Changing a minibinder at the surface of a DUF7674 protein

The target was a DUF7674 domain-containing protein from Sphingobacteriaceae, possibly a single domain of it. Its site was a largely helical surface near the end of the chain, mixing nonpolar and charged side chains. The binder was a helical miniprotein of 64 residues. All structures and binding outcomes here were computed, and none was measured in an assay.

Target sequence: METKVIKTIREWLPQVIHEQICDDYTALQSLAGYFLQHIHGDEDQQAMAIEAAQIVNILYLNGKLHDKNAIENEFLSIIANEETPKSLKKHLAFFPKELRQVYLKTIIEN

Starting binder sequence: SMSPENRKVFDEAMAAVRRIHAGLDQYSEDEAIRVFELKYNMEQNPGDYDILQSDPEQLQKFLQ

Each round altered the best design so far, initially the starting binder, and was compared with it. Changes always refer to binder residues, and the partners they touched belong to the target.

Round 1 made A32S+F36T+Y40W in the binder's second helix. A32 had touched L104, F36 had lain against E83, T84, P85, L88 and I107, and Y40 had met T84 and P85. Predicted binding was reduced, and no reliable bound arrangement emerged. Threonine may have been too small to cover the patch beneath F36, though the changes could not be judged separately.

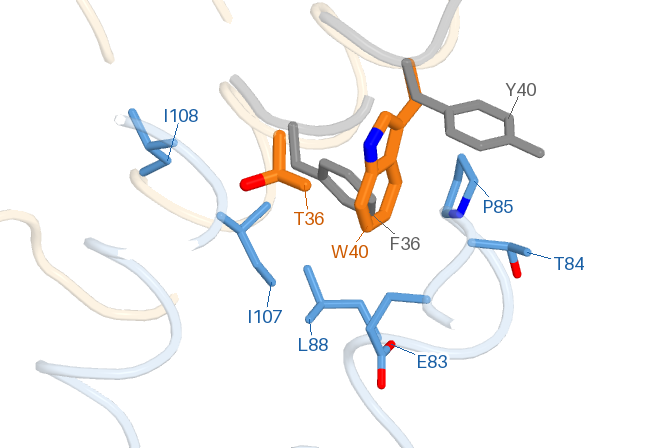
F36T and Y40W near target E83, T84, P85, L88, I107 and I108, with old side chains gray, new ones orange and target residues blue. These views use one predicted model apiece and draw its polar contacts as dashes; a bond that most other predictions lack is treated as absent in the text.

Round 2 tried A32F+F36Q+E37Q, replacing the alanine beside L104, the same phenylalanine, and a glutamate that touched P85. The predicted effect was negative, with the binder's placement uncertain. Putting a polar amide over nonpolar L88 and I107 was one plausible cost.

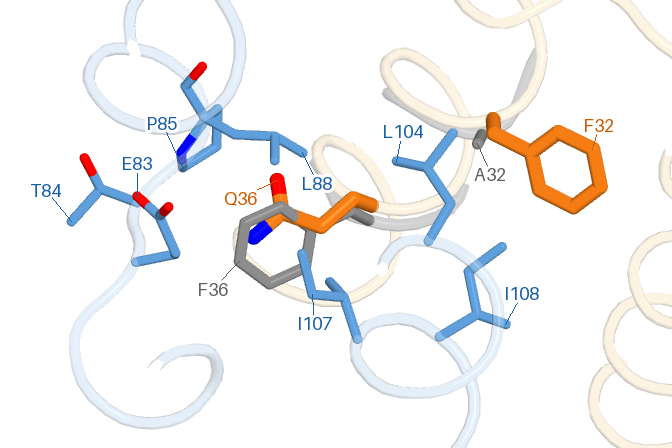
F36Q and A32F near target P85, L88, L104 and I107.

In round 3, Y27D+V35Y+E37W altered a loop tyrosine and a second-helix valine, both resting on I108, along with the glutamate beside P85. Predicted binding was reduced, and the complex could not be modelled with confidence. A charge near I108 or crowding by the larger rings might have been responsible.

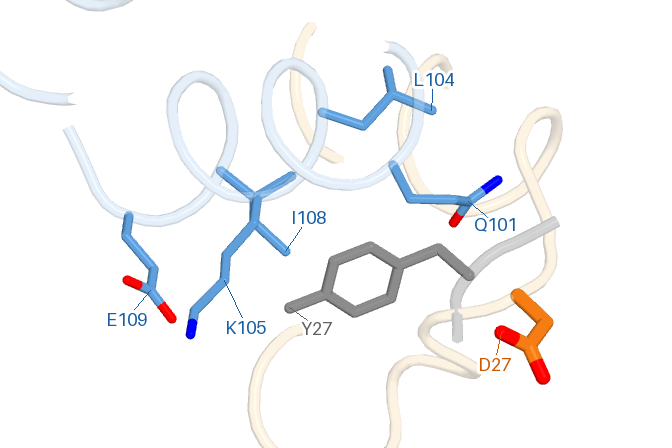
Y27D near target L104, K105 and I108.

Round 4 introduced Y27M+E29N+A32P. Besides the contacts of Y27 with I108 and A32 with L104, this involved E29, which touched L92 and L104 and formed a salt bridge with R100. The predicted effect was negative, and no dependable docking was found. Asparagine lacks the charge for that bridge, and proline tends to disrupt helices, so either could have contributed.

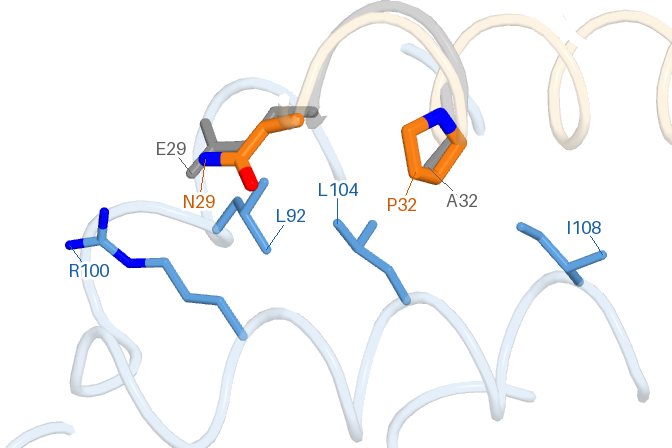
E29N and A32P near target L92, R100, L104 and I108.

Round 5 combined I20Y+E29F+K39H. I20, in the first helix, had no lasting partner, E29 paired with R100, and K39, in the second helix, hydrogen-bonded to the backbone of I108. The changes reduced predicted binding and left the interface unresolved. Loss of the salt bridge was again a possible cause, but was not isolated.

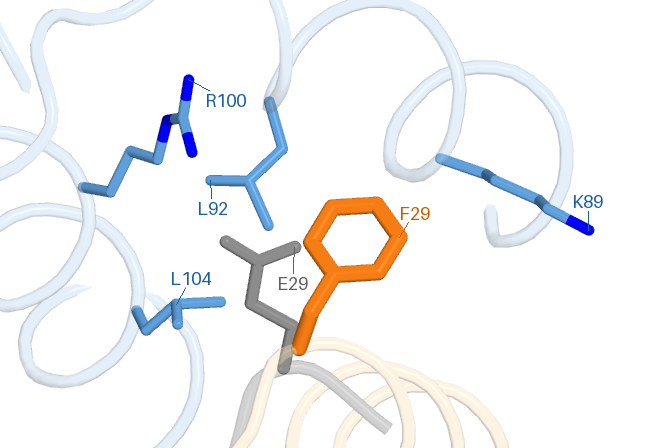
E29F near target K89, L92, R100 and L104.

Round 6 made F36Y alone, adding a hydroxyl to the ring over E83, T84, P85, L88 and I107. Predicted binding was essentially unchanged, and the starting design was retained. Tyrosine preserved those contacts and added a hydrogen bond to the backbone of E83. That bond may only have repaid the cost of taking the hydroxyl out of water.

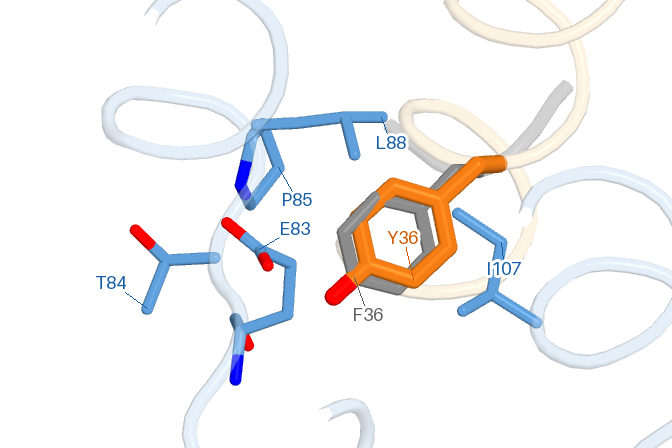
F36Y near target E83, T84, P85, L88 and I107.

In round 7, A32Q lengthened the small side chain facing L104. Predicted binding was improved, and this became the best design so far. Q32 still touched L104, while H21 in the binder's first helix gained a hydrogen bond to the backbone of K105. Binder K39 traded its hydrogen bond to I108 for packing against that residue. The longer side chain may have seated the binder differently, helping its first helix engage.

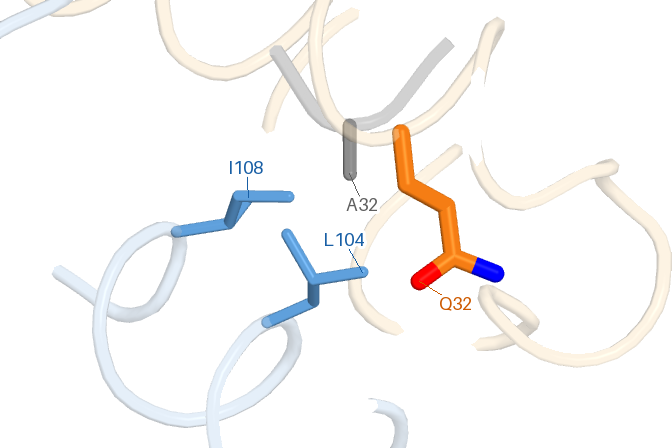
A32Q near target L104 and I108.

Round 8 tested K39L on the design now carrying Q32, replacing the lysine that leaned on I108. The predicted effect was strongly negative, and no trustworthy complex remained. Leucine might seem a natural partner for isoleucine, but lysine's reach or its charged tip, near the target's acidic end, may have mattered more.

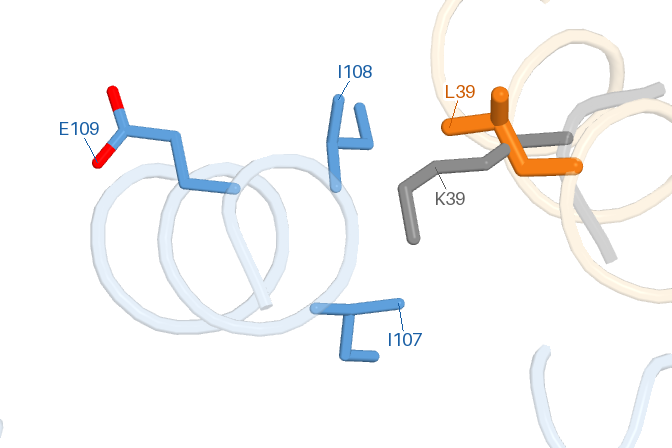
K39L near target I107, I108 and E109.

Round 9 applied H21Y+D30E+F36Y. H21 had bonded to the K105 backbone and touched K105, I108 and E109, D30 in the second helix had no persistent partner, and F36 covered the patch around P85. Predicted binding was reduced. Y36 again bonded to E83 and E30 stayed free, but Y21 kept only I108 and E109, and binder L24 also lost K105. A looser hold on K105 was a plausible explanation.

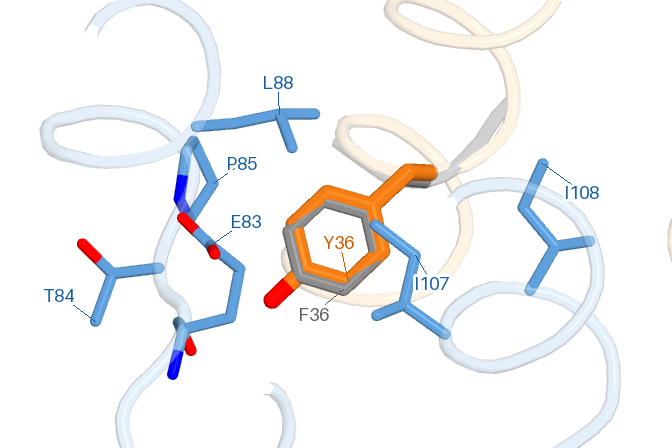
F36Y near target E83, T84, P85, L88, I107 and I108.

Round 10 took H21Y by itself, exchanging the histidine that met K105, I108 and E109. Predicted binding was sharply reduced, with no well-defined placement. In this design, the larger ring may have been unable to replace histidine's fit and backbone hydrogen bond.

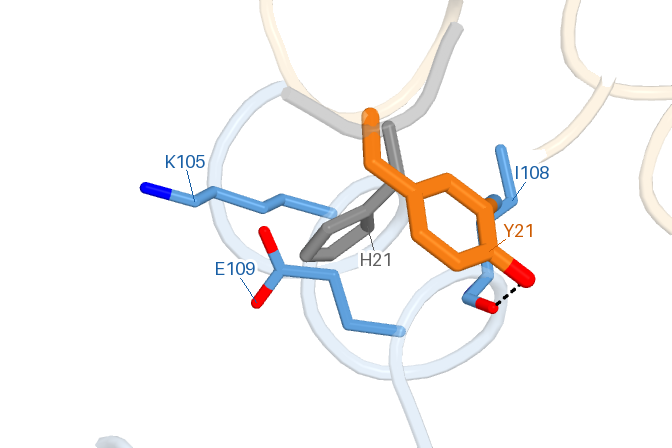
H21Y near target K105, I108 and E109.

In round 11, L24N+F36R+K39L replaced the first-helix leucine touching K105 and I108, the ring over P85 and L88, and the lysine against I108. The predicted effect was large and negative, and the binding geometry was uncertain. K39L had been damaging alone, so the cost of making the other positions polar could not be told.

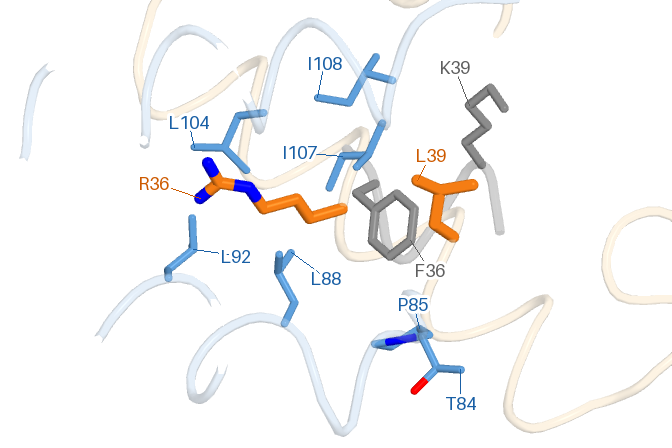
F36R and K39L near target P85, L88, I107 and I108, with the variant laid onto the earlier design's pose.

Round 12 made Q26E at a first-helix position with no regular target contact. Predicted binding was reduced. E26 found no partner either, yet binder H21 lost its hydrogen bond to K105 and its contact with I108. The added charge may have shifted the helix indirectly, although the contacts did not show how.

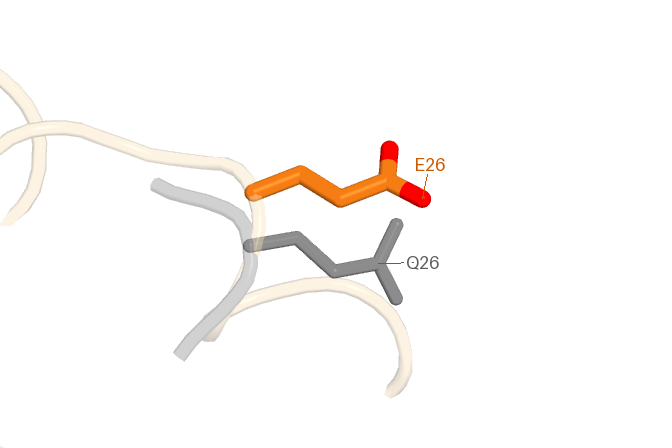
Q26E, with no target residue close enough to be drawn.

Round 13 brought together R18Y+F36L+K39R. R18, in the first helix, had no stable partner, while F36 covered the P85 patch and K39 touched I108. The changes greatly reduced predicted binding, leaving no credible docked structure. Keeping position 36 nonpolar and position 39 positive was not enough in this combination, perhaps because shape also mattered.

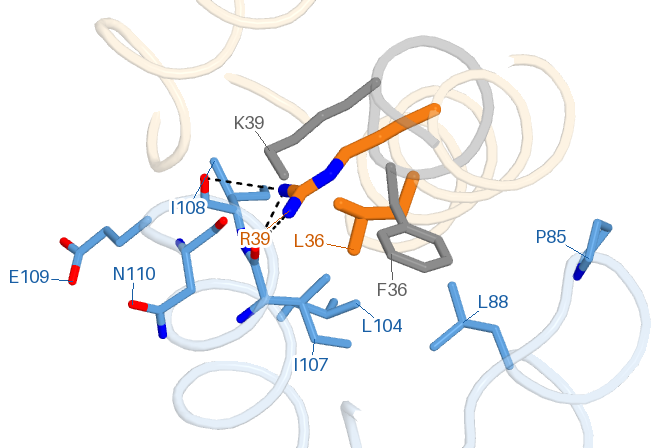
F36L and K39R near target P85, L88, I107, I108 and E109.

Round 14 tried F36Y+D55L+Q58E, changing the ring over the P85 patch and two third-helix residues with no sustained target contact. Predicted binding was greatly improved, and all three changes were carried forward with Q32. Y36 bonded to the E83 backbone, kept the old contacts and also touched I108, while L55 and E58 stayed off the target. Since F36Y alone had been neutral in the starting design, no single change could be credited. The tyrosine may have worked better alongside Q32, or the distant changes may have steadied the fold.

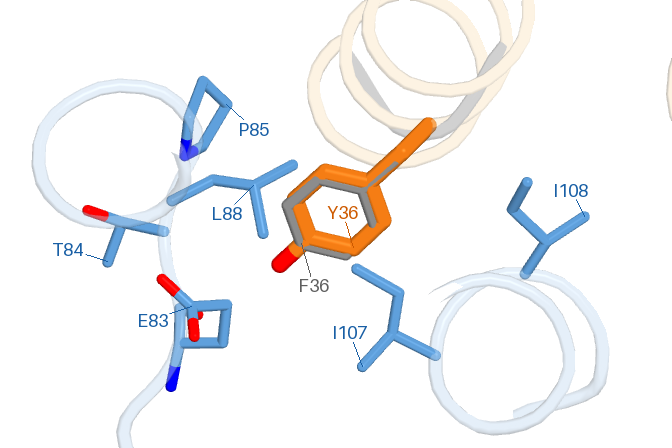
F36Y near target E83, T84, P85, L88, I107 and I108.

In round 15, L24G+Q32H+K39Q replaced residues touching K105 and I108, L104, and I108, respectively. The predicted effect was strongly negative. H32 met L104, K105 and I108, Q39 bonded to the I108 backbone, binder Y36 bonded to the T84 backbone, and binder E29 touched L104. However, G24 made no lasting contact, and H21 let go of K105 and I108. The gains apparently could not offset a loosened first helix, plausibly due to glycine's missing side chain.

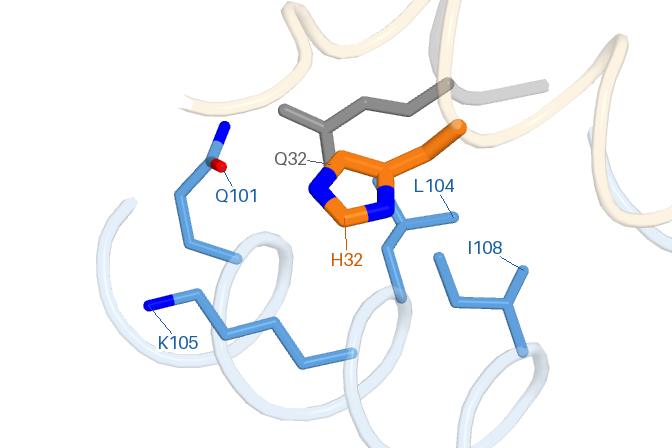
Q32H near target Q101, L104, K105 and I108.

Round 16 made D11N+A16T+H21Y in the first helix, where only H21, against K105, I108 and E109, had steadily engaged the target. Predicted binding was about unchanged, and the changes were not kept. N11 and T16 stayed free. Y21 touched the same residues without the backbone hydrogen bond, while binder D25 gained a salt bridge with K105. That bridge may have compensated, suggesting that the cost of H21Y depended on its surroundings.

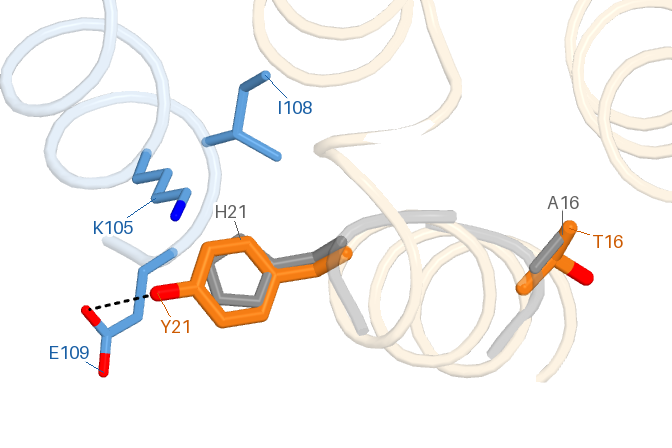
H21Y and A16T, shown with target K105, I108 and E109.

Round 17 tested Y40M, replacing the second-helix tyrosine lying on T84 and P85. Predicted binding was much reduced, and the binder had no convincing position on the target. Aromatic rings often stack well on proline, and flexible methionine probably could not supply that flat surface.

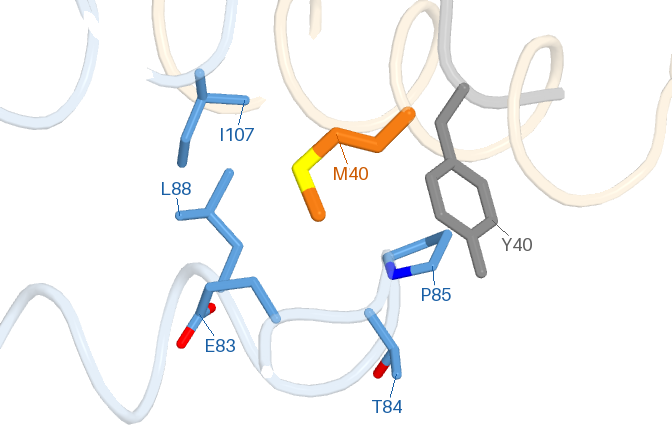
Y40M near target E83, T84, P85 and L88.

The best design overall came from round 14 and carried A32Q+F36Y+D55L+Q58E. Its interface was confidently modelled, and its predicted binding was greatly improved over the start.

Final binder sequence: SMSPENRKVFDEAMAAVRRIHAGLDQYSEDEQIRVYELKYNMEQNPGDYDILQSLPEELQKFLQ

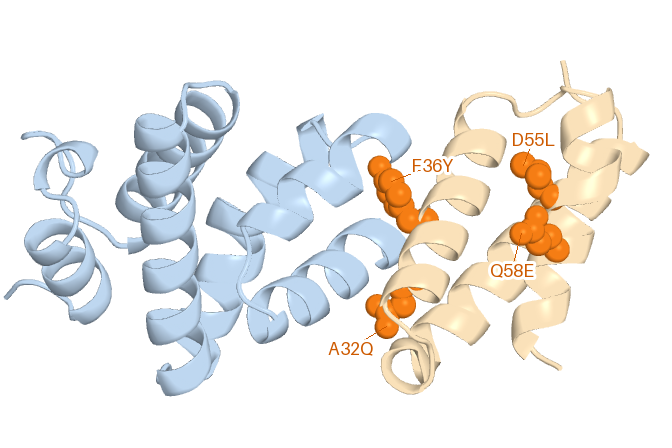
The final complex, with the target pale blue, the binder pale orange and side chains differing from the start as orange spheres.

For this target, the predictions favored aromatic rings at binder positions 36 and 40 around target P85, with tyrosine at 36 also reaching the E83 backbone. They preferred glutamine to alanine at 32, against L104, and lysine to leucine at 39, against I108. Binder H21 and L24 held the region around K105 and I108. The best design also retained E29 opposite R100, I33 against L88, K89 and L92, V35 against I108, and E37 against P85, though none was tested alone. The predictions argued against methionine at 40, glutamate at 26 and, without compensation, tyrosine at 21. Less certainly, because the changes came in groups, they disfavored removing the ring at 36, the leucine at 24 or the negative charge at 29.